The target was a cupin type-1 domain-containing protein from Roseobacteraceae.

Target sequence (possibly one domain of the protein): MTFFKTITLITVLSMPSFALAEVSKLTLSEMPLNQTPIDGVSSAMMSGSMGTEGVFGANAVMEGGSVFPPHSHPDARMSLVIEGTMYLGVGTSVDPDAEQVFKAGTVALTPAGVPHWMAARDGDVRILEIGTGPTTTDWTED

Starting nanobody, numbered sequentially along the chain: QVQLVESGGGLVQAGGSLRLSCAASGSIPRINSAGWYRQAPGKQRELVAAIILTGRKNYADSVKGRFTLSRDNAKNTVYLQMNSLKPEDTAVYYCNVQDIDQYWGQGTQVTVSS

In silico complex, binder last:
């Protein structure tokens, strides 16, 4: 008893694709950074703008021993640790004993309006900051 | 829309003093940070002094003890008192003010002769 199976080839219609934009490449460690008003903290915009509507990304480096003081933003913020270890606390006064530890590859998700601080207590830290504009840094330190 | 007007630059002998002023014109609802940067020929722009809304100040190590940043909120003005000036302080000094966006002055030349 022998059954022959007929295999039907499905003709795949290919449609031309139109590239609407060129893909860009950025190497975060090679970006020029600008000193911020906070000692040991430098940053530059990777994408977008903090002053306009839309998603932005900023490349930030904190030198070991630096502390970015308590502050909040009107946007929910993602802080992705690219290199090193970020220490982050919630509140309006720096308290090292209340900090959470974020190693490279982790993300801090900070809700809009929540006062928080960051510290580089174990060498230099590179952080990718992602949020939505328009936004600002509202200093909240007591 | 907002303009920063810098004044107080010039030529001074080493050991002398200058006072820079930066007055904001127009309406800035909230000055979140303000300060001074400088750029010498062939060098990258560097922070000299900054103050944030809470009153926390930051000074470059090269100017600590010689330069004093202050602000007058009623006049929307930031001052940089520069004492014991050195030839190495020769640069264009830029005022910077931030709220949502950053605003920059056009710069004022400071030249310290030996």
């Amino acid at each position: 008893m022998t059954f022959f199976k007929t295999i039907t080839l499905i003709t795949v219609l290919s449609m031309p694709s139109f590239a609407l934009a060129e893909v860009s490449k950025l190497t975060l460690s090679e970006m020029p950074l600008n000193q911020t008003p906070i000692d040991g903290v430098s940053s530059a915009m990777m994408s977008g703008s903090m002053g306009t509507e839309g998603v932005f990304g900023a490349n930030a480096v904190m030198e070991g021993g630096s502390v970015f003081p308590p502050h909040s933003h009107p946007d929910a913020r993602m802080s992705l640790v690219i290199e090193g270890t970020m220490y982050l606390g919630v509140g309006t006064s720096v308290d090292p004993d209340a900090e959470q530890v974020f190693k490279a590859g982790t993300v801090a998700l900070t809700p809009a309006g929540v006062p928080h601080w960051m510290a580089a207590r174990d060498g230099d830290v590179r952080i990718l900051e992602i949020g939505t504009g328009p936004t600002t840094t509202d200093w909240t330190e007591d | 829309q907002v303009q920063l007007v810098e004044s107080g630059g010039g030529l001074v002998q080493a050991g002398g003093s200058l006072r820079l002023s930066c007055a904001a014109s127009g309406s800035i609802p909230r000055i979140n940070s303000a300060g001074w940067y400088r750029q010498a020929p062939g060098k990258q722009r560097e922070l000299v002094a900054a103050i944030i809304l809470t009153g926390r100040k930051n000074y470059a190590d090269s100017v600590k003890g010689r330069f004093t940043l202050s602000r007058d909120n009623a006049k929307n003005t930031v001052y940089l008192q520069m004492n014991s000036l050195k030839p190495e302080d020769t640069a264009v000094y830029y005022c910077n003010v931030q709220d949502i966006d950053q605003y920059w002055g056009q710069g004022t030349q400071v030249t310290v002769s030996s």

All the structures and binding outcomes here came from prediction, not measurement.

## Candidate 1: Arg56→Asn

Arg56→Asn was predicted to impair binding to the target. In the parent, meaning the best design so far, this CDR2 arginine lay against the target's Pro69 and formed a salt bridge with its Glu141. Asparagine is shorter and uncharged, so it probably could neither reach as far nor pair as well with the acid. That remains an inference, because the variant could not be placed on the target with confidence. Arg56 stayed.

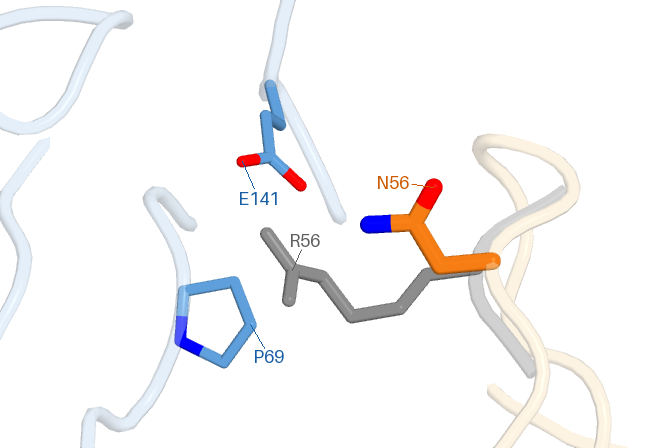
Arg56→Asn overlaid on the parent's pose, with the old side chain in gray, the new one in orange and the target's Pro69 and Glu141 in blue. The close-ups each come from a single predicted structure, whose polar contacts are dashed; a bond that most other predictions lack is treated as absent in the text.

## Candidate 2: Asn32→Lys

After Asn32→Lys, the binder showed a loss in predicted affinity relative to the parent. Asn32, in CDR1, had made a hydrogen bond to the backbone of the target's Thr137, while the lysine variant had no reliable binding pose. Bonding to a backbone demands the right distance and angle, and a long, flexible lysine may be a poor substitute for a compact amide. The change was dropped.

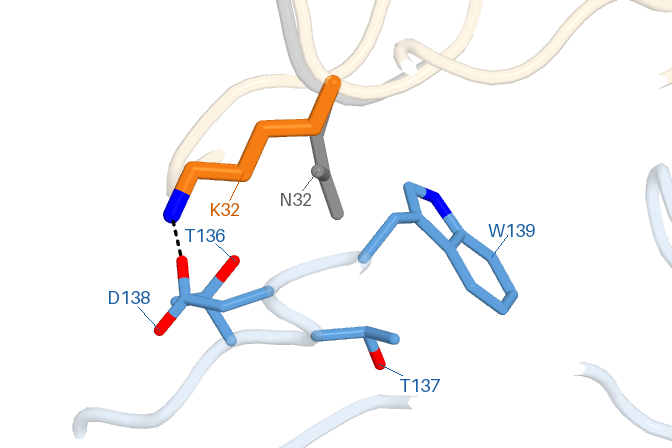
Asn32→Lys beside the target's Thr136, Thr137, Asp138 and Trp139.

## Candidate 3: Arg30→Asn

Arg30→Asn matched the parent in predicted binding. The CDR1 arginine had formed a salt bridge with the target's Asp138, and the asparagine made no lasting contact in its place. The bridge therefore seemed to contribute little, perhaps because water competes well for exposed charges. The same swap had been costly at binder position 56, so salt bridges need judging individually. With nothing gained, the parent kept Arg30.

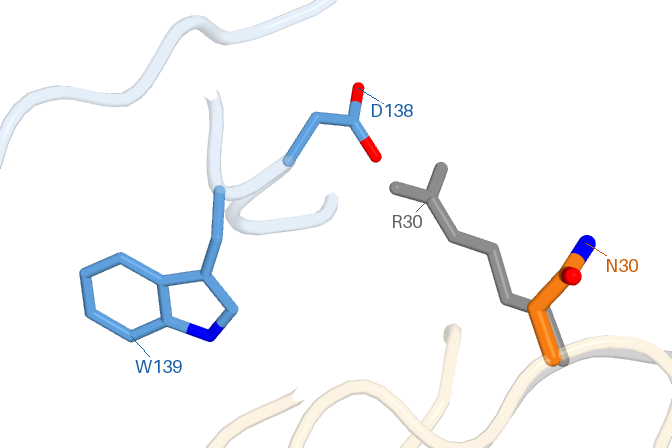
Asn in place of the binder's Arg30, shown with the target's Asp138 and Trp139.

## Candidate 4: Asp101→Gly

Once Asp101→Gly was made, the modelled interaction with the target was greatly strengthened. The CDR3 aspartate had only grazed the target's Gly51. Glycine instead formed a backbone-to-backbone hydrogen bond with the target's Thr135, and the binder's neighbouring Ile100 settled against the target's Pro134 and Thr136.

Glycine has no side chain and can adopt backbone angles that other residues find difficult. It plausibly let CDR3 draw closer to the target, benefiting the residue next door as well. This candidate became the parent.

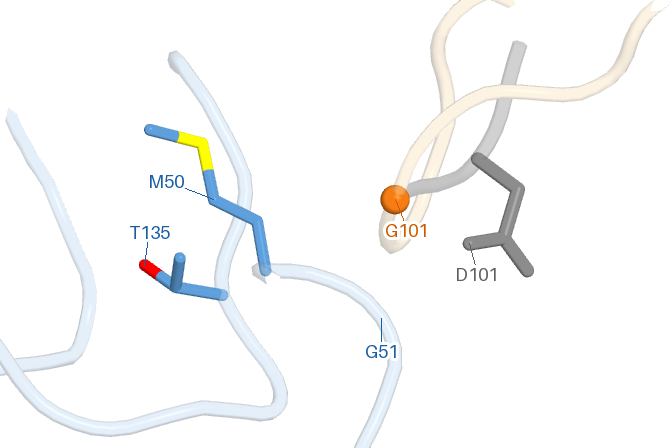
Asp101→Gly near the target's Met50, Gly51 and Thr135.

## Candidate 5: Asn58→Asp + Ile100→Val

The Asn58→Asp + Ile100→Val variant was predicted to associate with the target far less readily than the parent. In CDR2, Asn58 had hydrogen-bonded to the backbone of the target's Pro37 and rested against its Asp39. In CDR3, Ile100 had covered the target's Pro134 and Thr136. The variant yielded no trustworthy pose.

Aspartate cannot ordinarily donate a hydrogen bond as asparagine does, and it would put a negative charge beside the target's Asp39. Valine offers less nonpolar surface than isoleucine. Either change could have hurt, and their effects could not be separated. Neither was kept.

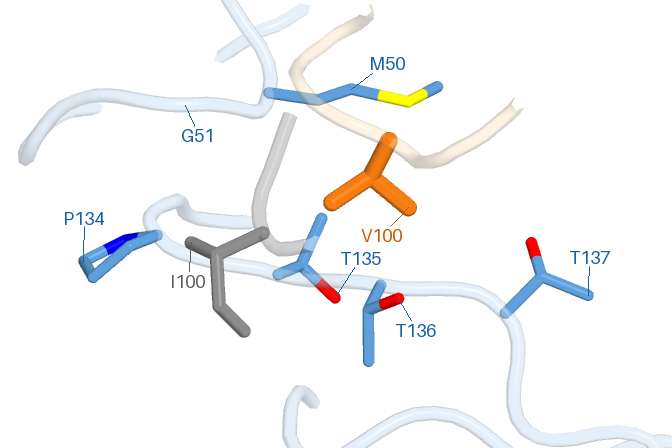
Ile100→Val overlaid on the parent's pose, with the target's Met50, Gly51 and Pro134 through Thr137.

## Candidate 6: Gly101→Leu

The Gly101→Leu variant bound the target far worse in the prediction. Leucine leaned on the target's Gly51, but the backbone hydrogen bond with the target's Thr135 disappeared, and the binder's Ile100 lost its hold on the target's Pro134 and Thr136.

These were the very contacts that glycine had brought. Since both an acidic and a hydrophobic side chain did poorly here, the likely advantage of glycine was its small size or backbone freedom, beyond simply removing a charge. Gly101 stayed.

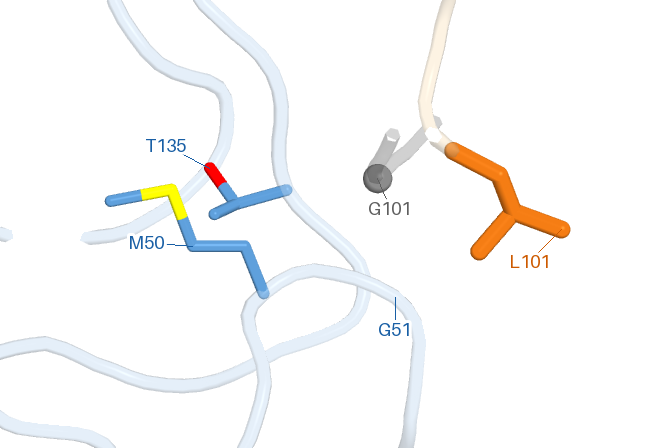
Gly101→Leu alongside the target's Met50, Gly51 and Thr135.

## Candidate 7: Asn32→Phe

Asn32→Phe was expected to impair binding severely. In the current parent, this CDR1 asparagine hydrogen-bonded to the target's Thr136 and to the backbone of its Thr137, while its own backbone bonded to the target's Trp139. With phenylalanine, no dependable pose emerged.

An aromatic ring cannot replace the amide's hydrogen bonds, and its bulk may have crowded the target's loop. Taken with the lysine result, this suggested a site suited to a small polar side chain. Asn32 was retained.

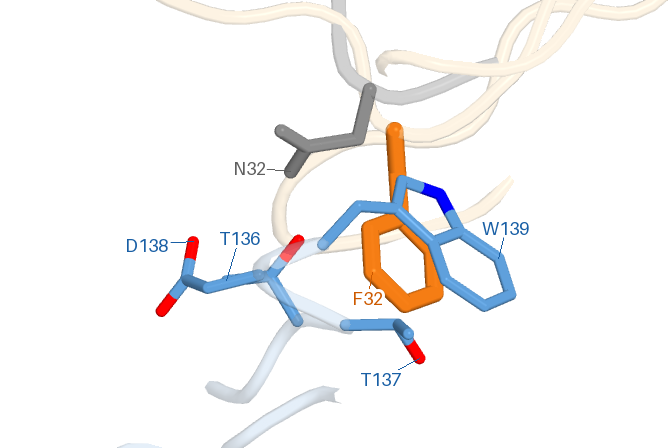
Asn32→Phe overlaid on the parent's pose, next to the target's Thr136 through Trp139.

## Candidate 8: Leu53→Ser

After Leu53→Ser, the binder showed a large gain in computed affinity over the parent. At this CDR2 position, leucine and serine alike only brushed the target's Trp139. Elsewhere, the binder's Ile100 picked up contact with the target's Gly51, while its Asn32 and the backbone of its Asp99 lost their hydrogen bonds to the target's Thr136.

These contacts do not explain so large a gain. One possibility is that a small polar residue suited the loop better than a hydrophobic one with little to bury against. The serine variant became the parent.

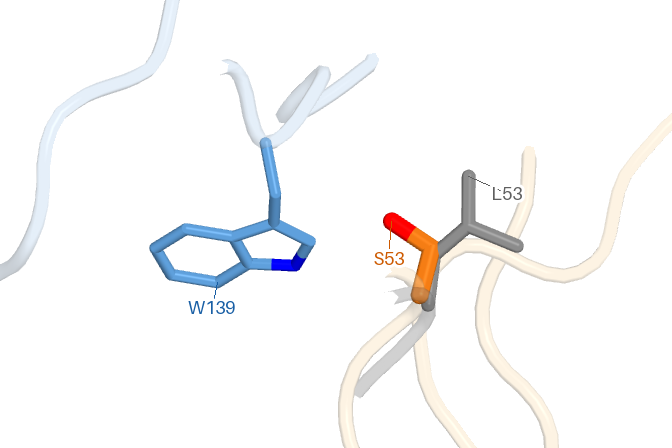
Leu53→Ser beside the target's Trp139.

## Candidate 9: Ala34→Ser

Ala34→Ser came out level with the parent in predicted binding. Neither residue at this CDR1 position made a persistent contact with the target. Serine adds only a hydroxyl group, which apparently found no partner across the interface and disturbed little within the binder. The parent kept Ala34.

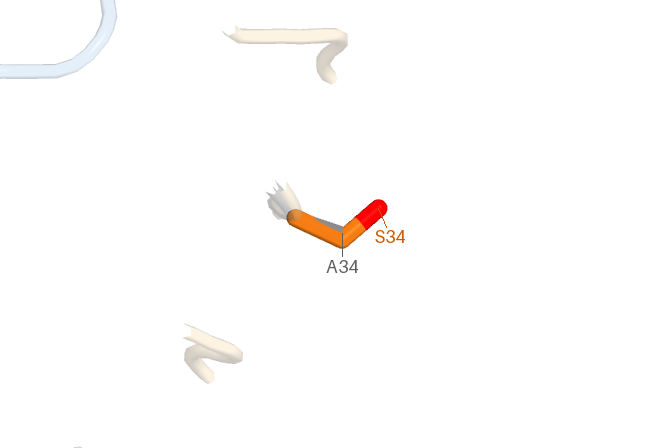
Ala34→Ser, with no target residue close enough to be drawn.

## Candidate 10: Thr54→Met

Once Thr54→Met was made, the predicted interaction was badly undermined. Thr54, in CDR2, had sat against the target's Trp139, whereas the methionine variant could not be positioned with any certainty. Methionine often pairs well with aromatic rings, but it is longer than threonine and lacks its branch and hydroxyl. The space beside the tryptophan may have been too tight, or the loop may have relied on threonine for its shape. Thr54 stayed.

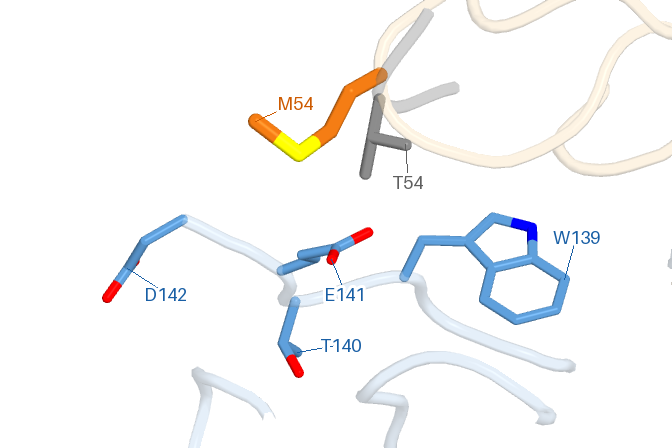
Thr54→Met near the target's Trp139, Thr140, Glu141 and Asp142.

## Candidate 11: Ser33→Ala

The Ser33→Ala variant was predicted to associate about as readily as the parent. Alanine preserved this CDR1 position's contact with the target's Pro37, and the binder's Gln98 also came to rest on that proline, without a clear benefit. The serine hydroxyl thus seemed dispensable, with either small side chain able to fit against the ring. Ser33 was left in place.

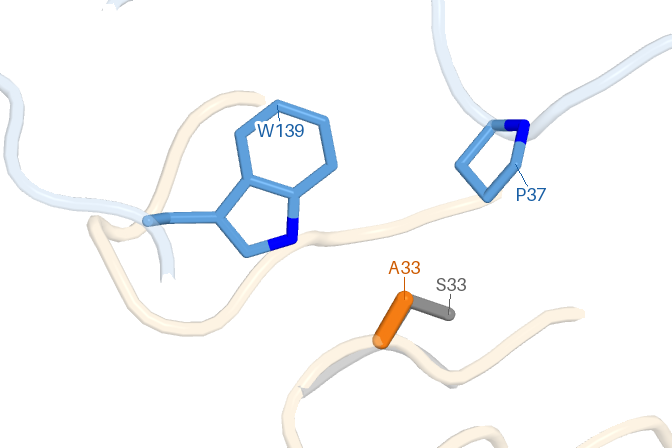
Ser33→Ala with the target's Pro37 and Trp139.

## Candidate 12: Pro29→His + Gln98→Glu

The Pro29→His + Gln98→Glu variant bound the target better in the model. Position 29, in the binder's CDR1, had no consistent target contact before or after. In CDR3, Gln98 had been just within reach of the target's Pro37, and Glu98 instead lightly touched its Thr137. The binder's Asn32 also gained close contact with that threonine.

The benefit may have been indirect, through a small adjustment of the loops around Asn32. Neither change was tested alone, so the credit belongs to the pair. Both were carried into the new parent.

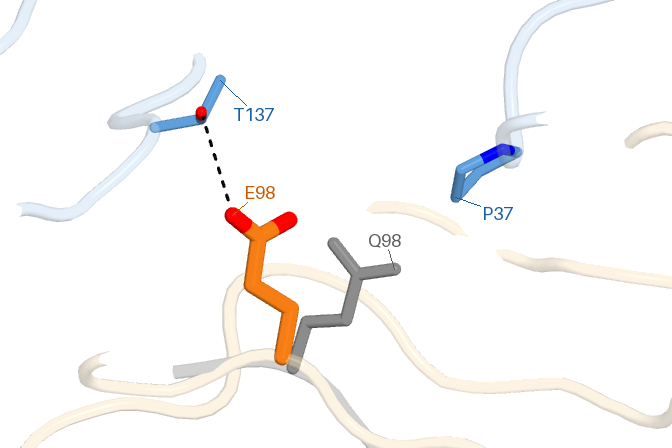
Gln98→Glu with the target's Pro37 and Thr137.

## Candidate 13: Asn58→Gln

Asn58→Gln was predicted to weaken binding. Like the asparagine, glutamine at this CDR2 position hydrogen-bonded to the backbone of the target's Pro37 and lay against its Asp39, so the contacts alone do not account for the loss. Glutamine carries the same amide on a longer arm, and may have paid in strain or lost flexibility to reach the same partners. Asn58 stayed.

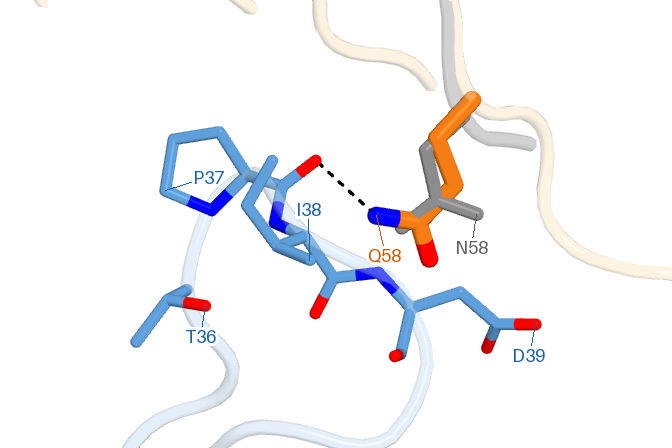
Asn58→Gln beside the target's Thr36, Pro37, Ile38 and Asp39.

## Candidate 14: Asn58→Leu

After Asn58→Leu, predicted affinity fell far below the parent's. Leucine made nonpolar contact with the target's Pro37 and Ile38, but the hydrogen bond to the Pro37 backbone and the contact with the target's Asp39 were gone, and the binder shifted its pose.

Leucine resembles asparagine in shape but has no polar group on its side chain. Glutamine had kept the bond and lost less, which suggests that the amide helped fix the binder's position and that asparagine presented it at the better length. The change was discarded.

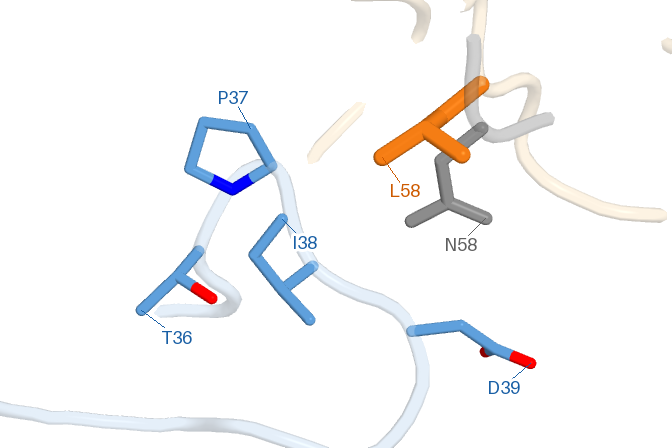
Asn58→Leu alongside the target's Thr36 through Asp39.

## Candidate 15: Ile52→Phe

Ile52→Phe fell far short of the parent in predicted binding. The CDR2 isoleucine had nestled against the target's Ile38 and Trp139. Phenylalanine kept those partners and reached the target's Pro37, which the binder's framework residue Leu47 now touched too. However, the binder's Ser33 lost contact with the target's Pro37, Arg56 with Pro69, and Asn58 with Asp39.

The larger ring probably acted as a wedge, gaining surface for itself while pushing its neighbours off their partners. Ile52 stayed.

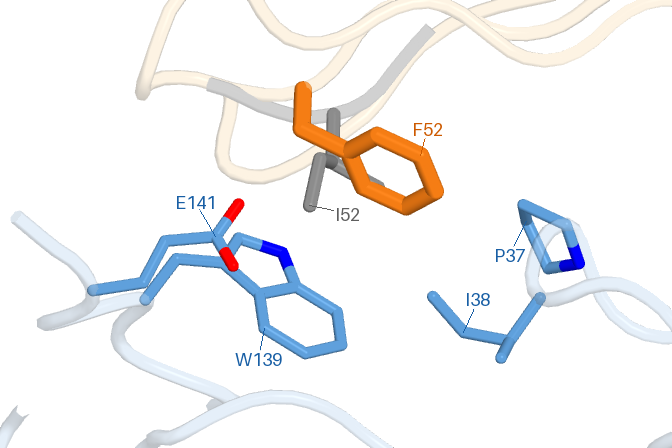
Ile52→Phe among the target's Pro37, Ile38, Trp139 and Glu141.

## The best design and what the target wants

The best design was candidate 12, carrying Pro29→His + Leu53→Ser + Gln98→Glu + Asp101→Gly. It was predicted to bind far better than the starting nanobody, with a confidently modelled interface.

Final sequence: QVQLVESGGGLVQAGGSLRLSCAASGSIHRINSAGWYRQAPGKQRELVAAIISTGRKNYADSVKGRFTLSRDNAKNTVYLQMNSLKPEDTAVYYCNVEDIGQYWGQGTQVTVSS

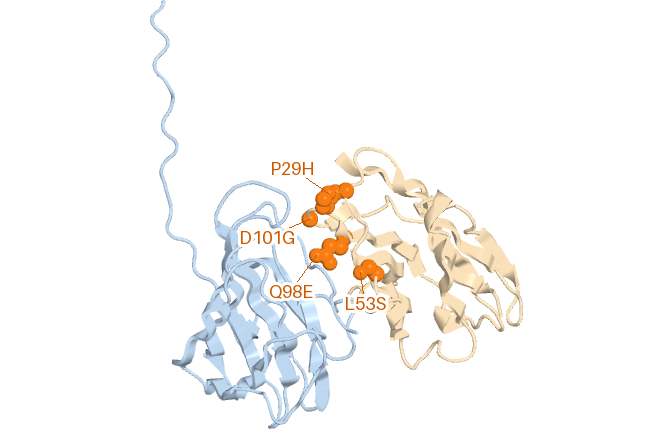
The final complex, with the target in pale blue, the binder in pale orange and the side chains that differ from the start as orange spheres.

The modelled binder mainly gripped two stretches of target loop, Gln35 to Asp39 and Pro134 to Glu141. Along the first, the predictions favored asparagine at binder position 58, bonding to the Pro37 backbone, and a small residue, serine or alanine, at 33 against the proline ring. The binder's Ala50 also touched Pro37, and its framework residues Tyr37 and Leu47 hydrogen-bonded to the target's Gln35, though these positions were never varied.

Along the second, the predictions favored a compact amide at binder position 32 for the target's Thr137, threonine at 54 against Trp139, and arginine at 56 to reach Glu141 and nearby Pro69. Isoleucine at 52 spanned the two stretches, touching the target's Ile38 and Trp139. In CDR3, glycine was preferred at 101, next to an Ile100 that covered the target's Pro134 and Thr136. The binder's Ser53 and its His29 and Glu98 pair were also favored, for less clear reasons, while the salt bridge from its Arg30 appeared optional.

Above all, the predictions argued against added bulk at binder positions 32, 52, 54 and 101, against lengthening or removing the amide at 58, and against giving up the long, charged side chain at 56. They favored small, closely fitting side chains that let the binder's loops lie near the target's backbone.